# A nanobody against the UPF0225 protein ASF90_15205

The target is ASF90_15205, a UPF0225 protein from Pseudomonadota, and its sequence here may represent a single domain.

Target sequence: MANSASTDPCPCGRPADYARCCGLYHAGAAAPDAETLMRSRYSAYVRRDVDYLLASWHPSTRPAELSLDEGGRTTWLGLTIQRASVTGEDTAEVVFLARYRIGGGSAVRMTEHSRFVREDGRWHYLDAR

Starting nanobody: QVKLEESGGGLVQAGGSLRLSCAASGSISDIKKMGWFRQAPGKEREFVADIKSGGMVAYYADSVKGRFTIYRDNYKNTVYLQMNSLKPEDTAVYYCNAKGRRSGYDYWGQGTQVTVSS

Residues are numbered sequentially along each chain, not by an antibody scheme. All structures and changes in binding come from computation, not measurement.

The starting nanobody binds through CDR2 and the framework. In CDR2, Met56 rests against the target's Tyr45, Trp76 and Met110, and Val57 against its Trp57 and Leu66. Framework residues between Thr69 and Tyr75, together with Gln82, lie along target strands at Tyr100, Ile102 and Val108 to Thr111. This design is the first lead, and each variant is built on the current lead and compared with it.

## Gly54Ser and Arg101Tyr

Gly54 in CDR2 grazes the target's Glu112, while Arg101 in CDR3 has no lasting target contact. By prediction, the pair is a loss for binding. The variant has no reliable pose, and the sparse original contacts do not explain the result. The starting design remains the lead.

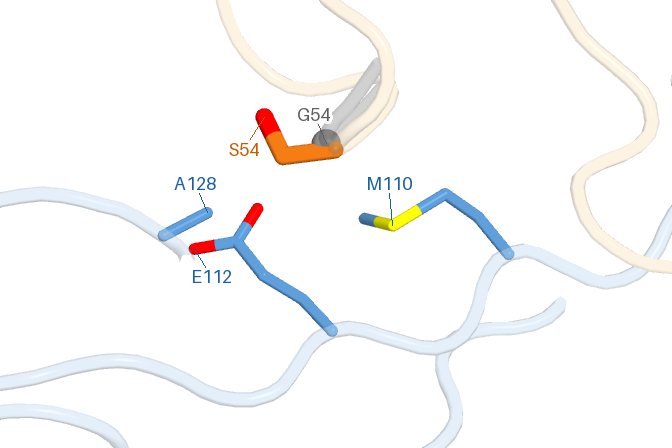
Gly54Ser overlaid on the lead's pose near Met110, Glu112 and Ala128, with the old side chain gray, the new one orange and target residues blue. Dashes in these pictures mark polar contacts in a single prediction; a bond that most other predictions lack is treated as absent in the text.

## Asp30Asn and Met56Trp

Asp30 in CDR1 makes no steady contact, whereas Met56 lies against the target's Tyr45, Trp76 and Met110. Under these mutations, the interface is predicted to become stronger.

Trp56 keeps methionine's partners and also reaches the target's Phe96 and Ala98, while Asn30 stays out of contact. The broad indole ring probably fills this aromatic, hydrophobic pocket more completely, although it is not tested alone. Both mutations are carried forward.

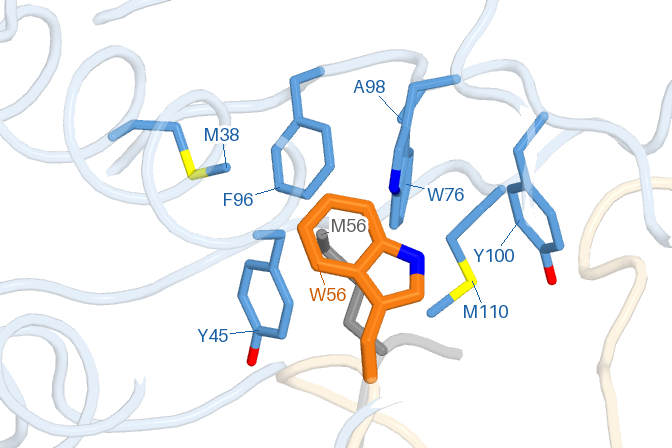
Met56Trp among target residues including Tyr45, Trp76, Phe96, Ala98 and Met110.

## Gly55Glu and Tyr59Phe

Both positions are in CDR2. The Gly55 backbone hydrogen-bonds to the target's Tyr45, Glu112 and Tyr125, and Tyr59 leans on the target's Glu65 and bonds to its backbone. With both mutations applied, predicted binding is greatly enhanced.

Glu55 forms a salt bridge with the target's Arg41, hydrogen-bonds to Tyr45, packs against Tyr45 and Tyr125, and keeps the backbone bond to Glu112. Phe59, lacking the hydroxyl, only brushes Glu65, and the binder's Tyr75 gains contact with the target's Leu97. The salt bridge and packing plausibly outweigh the like charge of nearby Glu112. This variant becomes the lead.

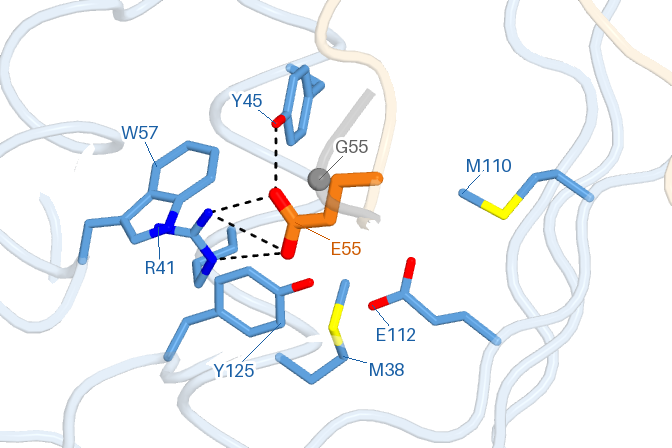
Gly55Glu with target residues including Arg41, Tyr45, Glu112 and Tyr125.

## Trp56Asn and Val57Trp

In the current lead, Trp56 fills the target pocket, now touching Tyr100 as well, and Val57 rests on the target's Trp57. This pair is a large predicted loss for binding.

No dependable pose emerges. Small, polar asparagine would probably leave the pocket underfilled, and a bulky ring at position 57 may crowd the target. Neither mutation is kept.

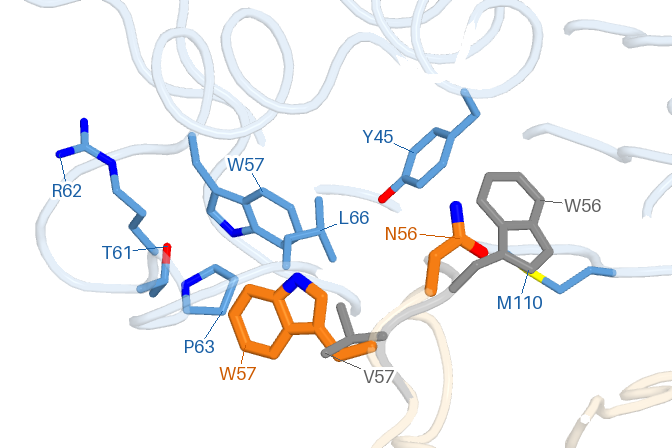
Trp56Asn and Val57Trp overlaid on the lead's pose, near the target's Tyr45, Trp57, Leu66 and Met110.

## Lys32Asp, Gly54Ser and Ala58Thr

Lys32 in CDR1 and Ala58 in CDR2 have no steady partners, and Gly54 skims the target's Glu112, Tyr125 and Ala128. The binder carrying these mutations is predicted to outperform the current lead.

Ser54 skims the same residues, Thr58 lightly touches the target's Ser67, and Asp32 makes no lasting contact. Such small differences leave the gain unexplained, though they show that serine can be accommodated at position 54. All three mutations are carried forward.

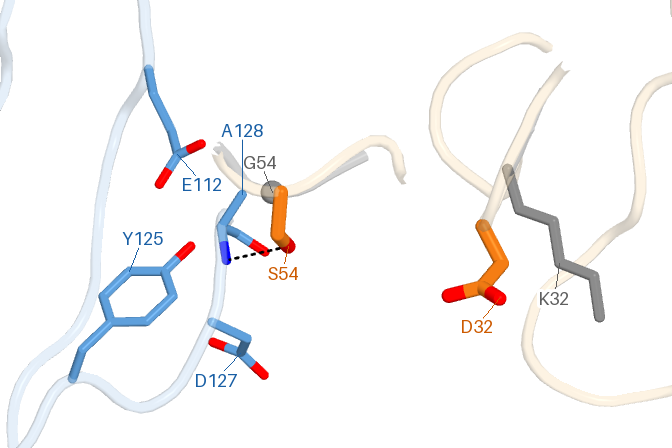
Gly54Ser and Lys32Asp, with the target's Glu112, Tyr125, Asp127 and Ala128.

## Ser29Arg and Ser53Arg

Ser29 in CDR1 has no steady contact, and Ser53 in CDR2 just reaches the target's Glu112 and Ala128. Following these mutations, the modelled complex is more stable.

Arg53 packs against Ala128 and hydrogen-bonds to the backbone of Arg129, the target's last residue, while Arg29 finds no partner. Arginine's reach, and perhaps its charge, may suit this edge near the acidic Glu112 and Asp127. The variant becomes the lead, in which Ser54 also packs against the target's Tyr125 and bonds to the Ala128 backbone.

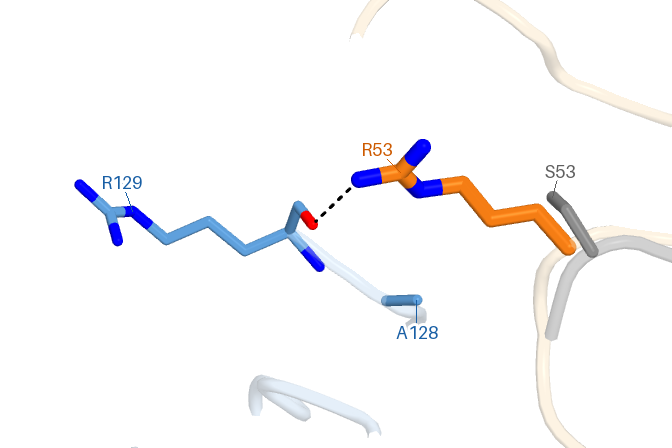
Ser53Arg beside the target's Ala128 and Arg129.

## Arg53Ala, Ser54Arg and Trp56Lys

Arg53 and Ser54 hold the target's C-terminal end, and Trp56 occupies the hydrophobic pocket. As computed, the combination is a major loss for binding.

The nanobody adopts a different pose, in which none of the new residues keeps a steady target contact. Burying a charged lysine in the pocket is a likely cost, though the other mutations may contribute. The lead is unchanged.

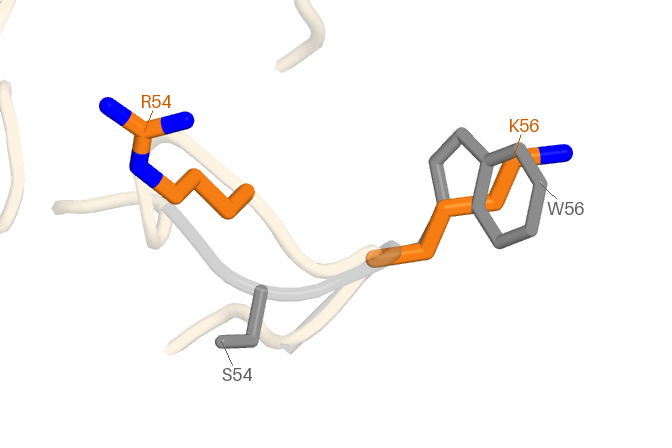
Trp56Lys and Ser54Arg, with the lead overlaid on the variant's pose and no target residue near enough to draw.

## Arg53Tyr, Ser54Gln and Glu55Gly

Arg53 and Ser54 bond to the target backbone at Arg129 and Ala128, and Glu55 pairs with the target's Arg41. Under these mutations, the interface is expected to become much weaker.

The variant cannot be placed with confidence. Glycine cannot supply the salt bridge, and glutamine may be too large for position 54, but the effects cannot be separated. The mutations are discarded.

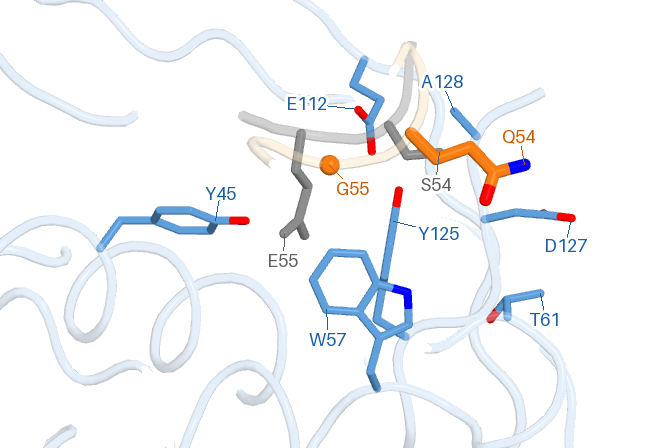
Glu55Gly and Ser54Gln near target residues including Tyr45, Glu112, Tyr125 and Ala128.

## Trp56Met and Thr58Pro

Trp56 spans the target pocket, while Thr58 only brushes the target's Ser67. With this pair applied, predicted binding is sharply reduced.

No reliable pose is found. Methionine presumably gives up some packing, yet it sat in the pocket in the starting design, so proline may add to the damage by constraining the CDR2 backbone. The current lead stands.

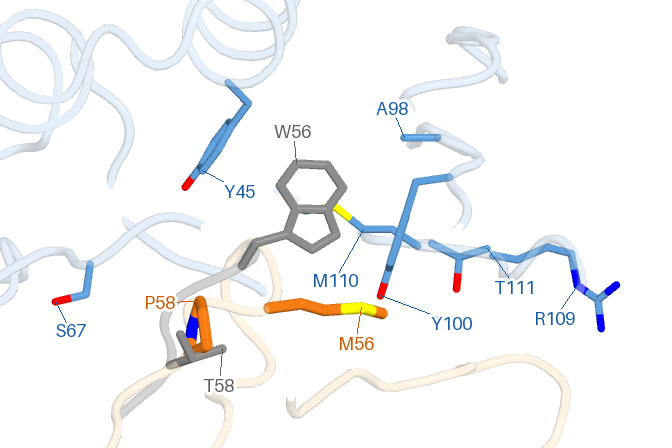
Trp56Met and Thr58Pro with target residues including Tyr45, Ser67, Ala98, Tyr100 and Met110.

## Arg53Ser and Glu55Gly

These mutations restore the starting residues where Arg53 meets the target's Ala128 and Arg129, and where Glu55 meets its Arg41, Tyr45 and Tyr125. The double reversion is a large predicted loss for binding.

Ser53 merely grazes Glu112, and Gly55 retains only backbone bonds to Glu112 and Tyr125. The binder's Ser54 loses its hold on Tyr125 and Ala128, and its Asp73 loses contact with the target's Arg109. A new bond from Thr58 to the target's Ser67 backbone does not appear to compensate. The result supports Arg53 and Glu55 as a pair, and both stay.

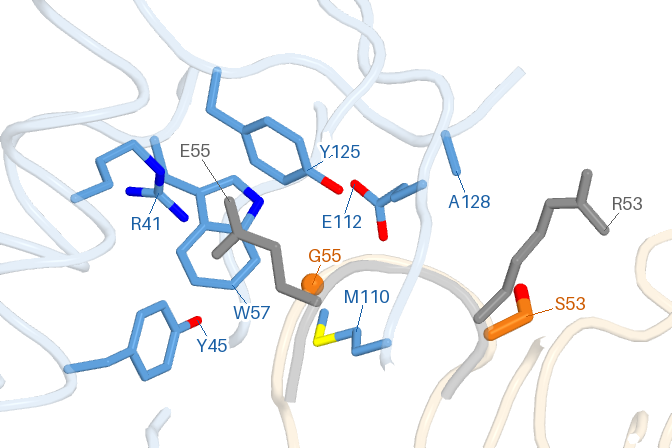
Glu55Gly and Arg53Ser with target residues including Arg41, Tyr45, Glu112, Tyr125 and Ala128.

## Arg53Gly and Arg101Tyr

Arg53 contacts the target's Ala128 and Arg129, and in this lead Arg101 lightly touches the target's Asp127. The binder carrying both mutations is predicted to underperform the current lead.

Gly53 only skims Glu112 and Ala128, and Tyr101 has no steady contact. Lost packing, or less positive charge near the target's acidic residues, could be responsible. The variant is set aside.

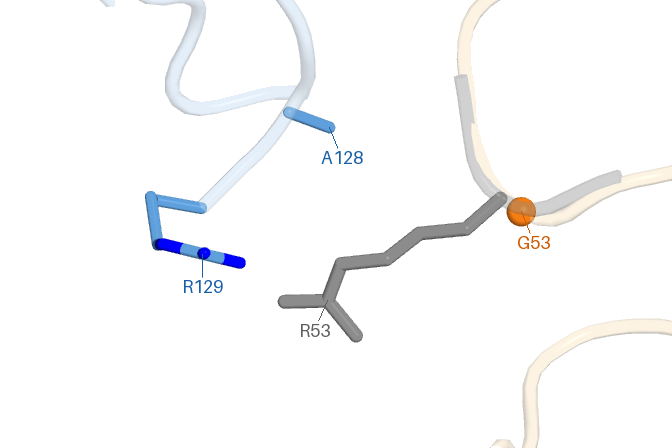
Arg53Gly beside the target's Ala128 and Arg129.

## Ser54Glu and Glu55Leu

Ser54 sits against the target's Tyr125 and Ala128, and Glu55 bonds to its Arg41 and Tyr45. Following these mutations, the modelled complex is far less stable.

There is no trustworthy pose. Leucine can form neither the salt bridge nor the side-chain hydrogen bond, and a glutamate at position 54 may be repelled by the target's Glu112 and Asp127. Neither mutation is kept.

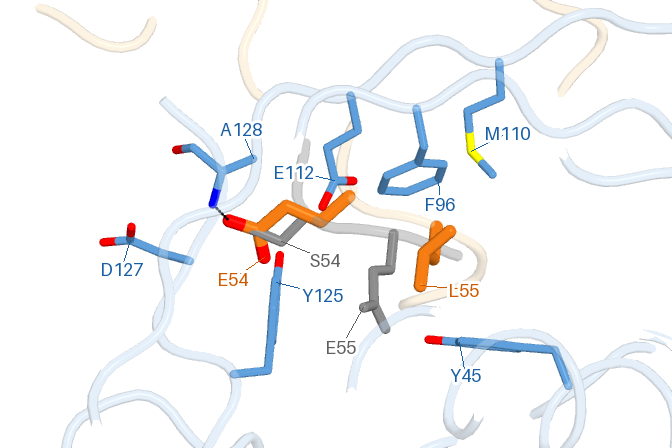
Glu55Leu and Ser54Glu near target residues including Tyr45, Glu112, Tyr125 and Asp127.

## Ser54Gly and Arg101Lys

Ser54 packs against the target's Tyr125 and bonds to the Ala128 backbone, while Arg101 grazes its Asp127. By prediction, the pair makes little difference to binding.

Gly54 lightly touches Glu112, Tyr125 and Ala128, Lys101 has no steady contact, and Arg53 loses its bond to the target's Arg129. These peripheral hydrogen bonds therefore seem dispensable here, where position 54 stays small and both positive charges remain. The lead is retained.

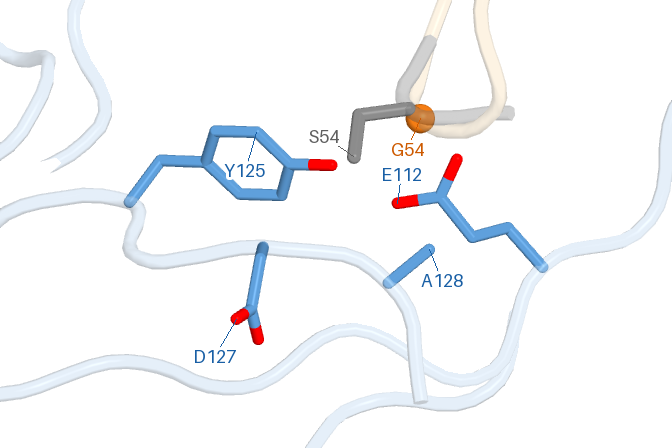
Ser54Gly with the target's Glu112, Tyr125, Asp127 and Ala128.

## Arg53Ile and Arg101Leu

Arg53 lies against the target's Ala128 and Arg129, and Arg101 at the fringe of its Asp127. Under these mutations, the interface is predicted to become weaker.

Ile53 only brushes the target's Met110, Glu112 and Ala128, and Leu101 finds no steady partner. Hydrophobic side chains apparently do not make up for the arginines' reach or charge, though which position matters more is unresolved. Both arginines stay.

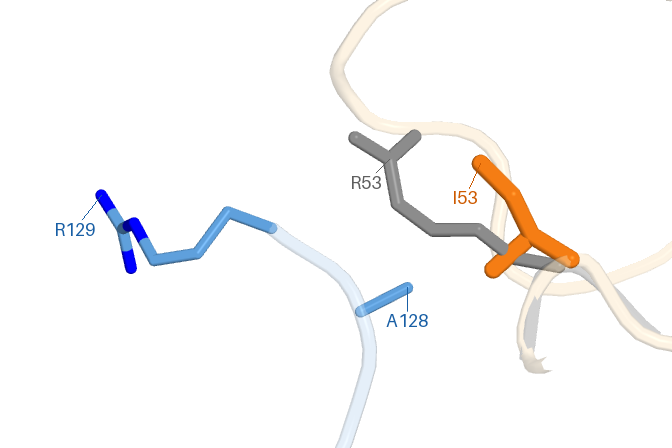
Arg53Ile beside the target's Ala128 and Arg129.

## Arg53Gly, Ser54Pro and Val57Ile

Arg53 and Ser54 engage the target's C-terminal end, and Val57 rests on the target's Trp57. With these mutations applied, predicted binding is greatly reduced.

No convincing pose results. Gly53 appeared earlier with a smaller loss and an intact pose, so distortion of CDR2 by proline is a plausible added cause, though isoleucine may also contribute. The lead is unchanged.

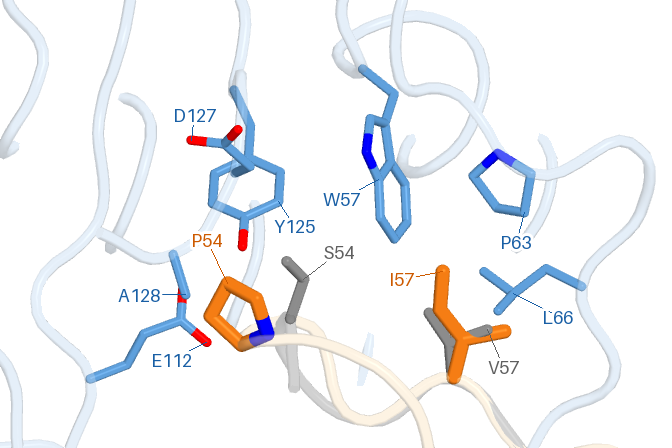
Ser54Pro and Val57Ile overlaid on the lead's pose, near target residues including Trp57, Leu66, Tyr125 and Ala128.

## The resulting design and what the target favors

The best design overall is the lead established by Ser29Arg and Ser53Arg. It also carries Asp30Asn, Lys32Asp, Gly54Ser, Gly55Glu, Met56Trp, Ala58Thr and Tyr59Phe. Its interface is modelled with confidence, and it is predicted to bind far better than the starting nanobody.

Final sequence: QVKLEESGGGLVQAGGSLRLSCAASGSIRNIDKMGWFRQAPGKEREFVADIKRSEWVTFYADSVKGRFTIYRDNYKNTVYLQMNSLKPEDTAVYYCNAKGRRSGYDYWGQGTQVTVSS

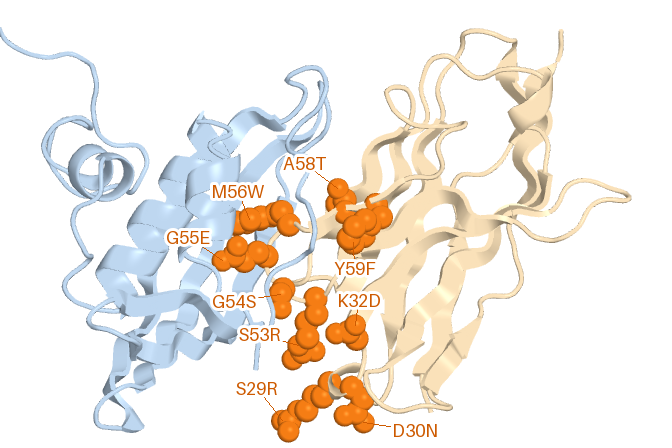
The whole final complex, with the target pale blue, the binder pale orange and side chains that differ from the start as orange spheres.

The predictions favor an interface centered on CDR2, although no mutation is tested alone. Binder position 56 suits a large aromatic side chain that fills the target pocket of Tyr45, Trp76, Phe96, Ala98, Tyr100 and Met110. Position 55 suits glutamate, which reaches the target's Arg41 and Tyr45. Arginine is favored at position 53, serine or glycine at 54, and valine at 57, with weaker evidence for a positive charge at 101. The framework contacts of Thr69 and Tyr71 to Tyr75 persist along the target's strands, but are never varied.

The predictions argue against polar or charged residues at position 56, loss of the carboxylate at 55, large side chains at 54, and proline at 54 or 58.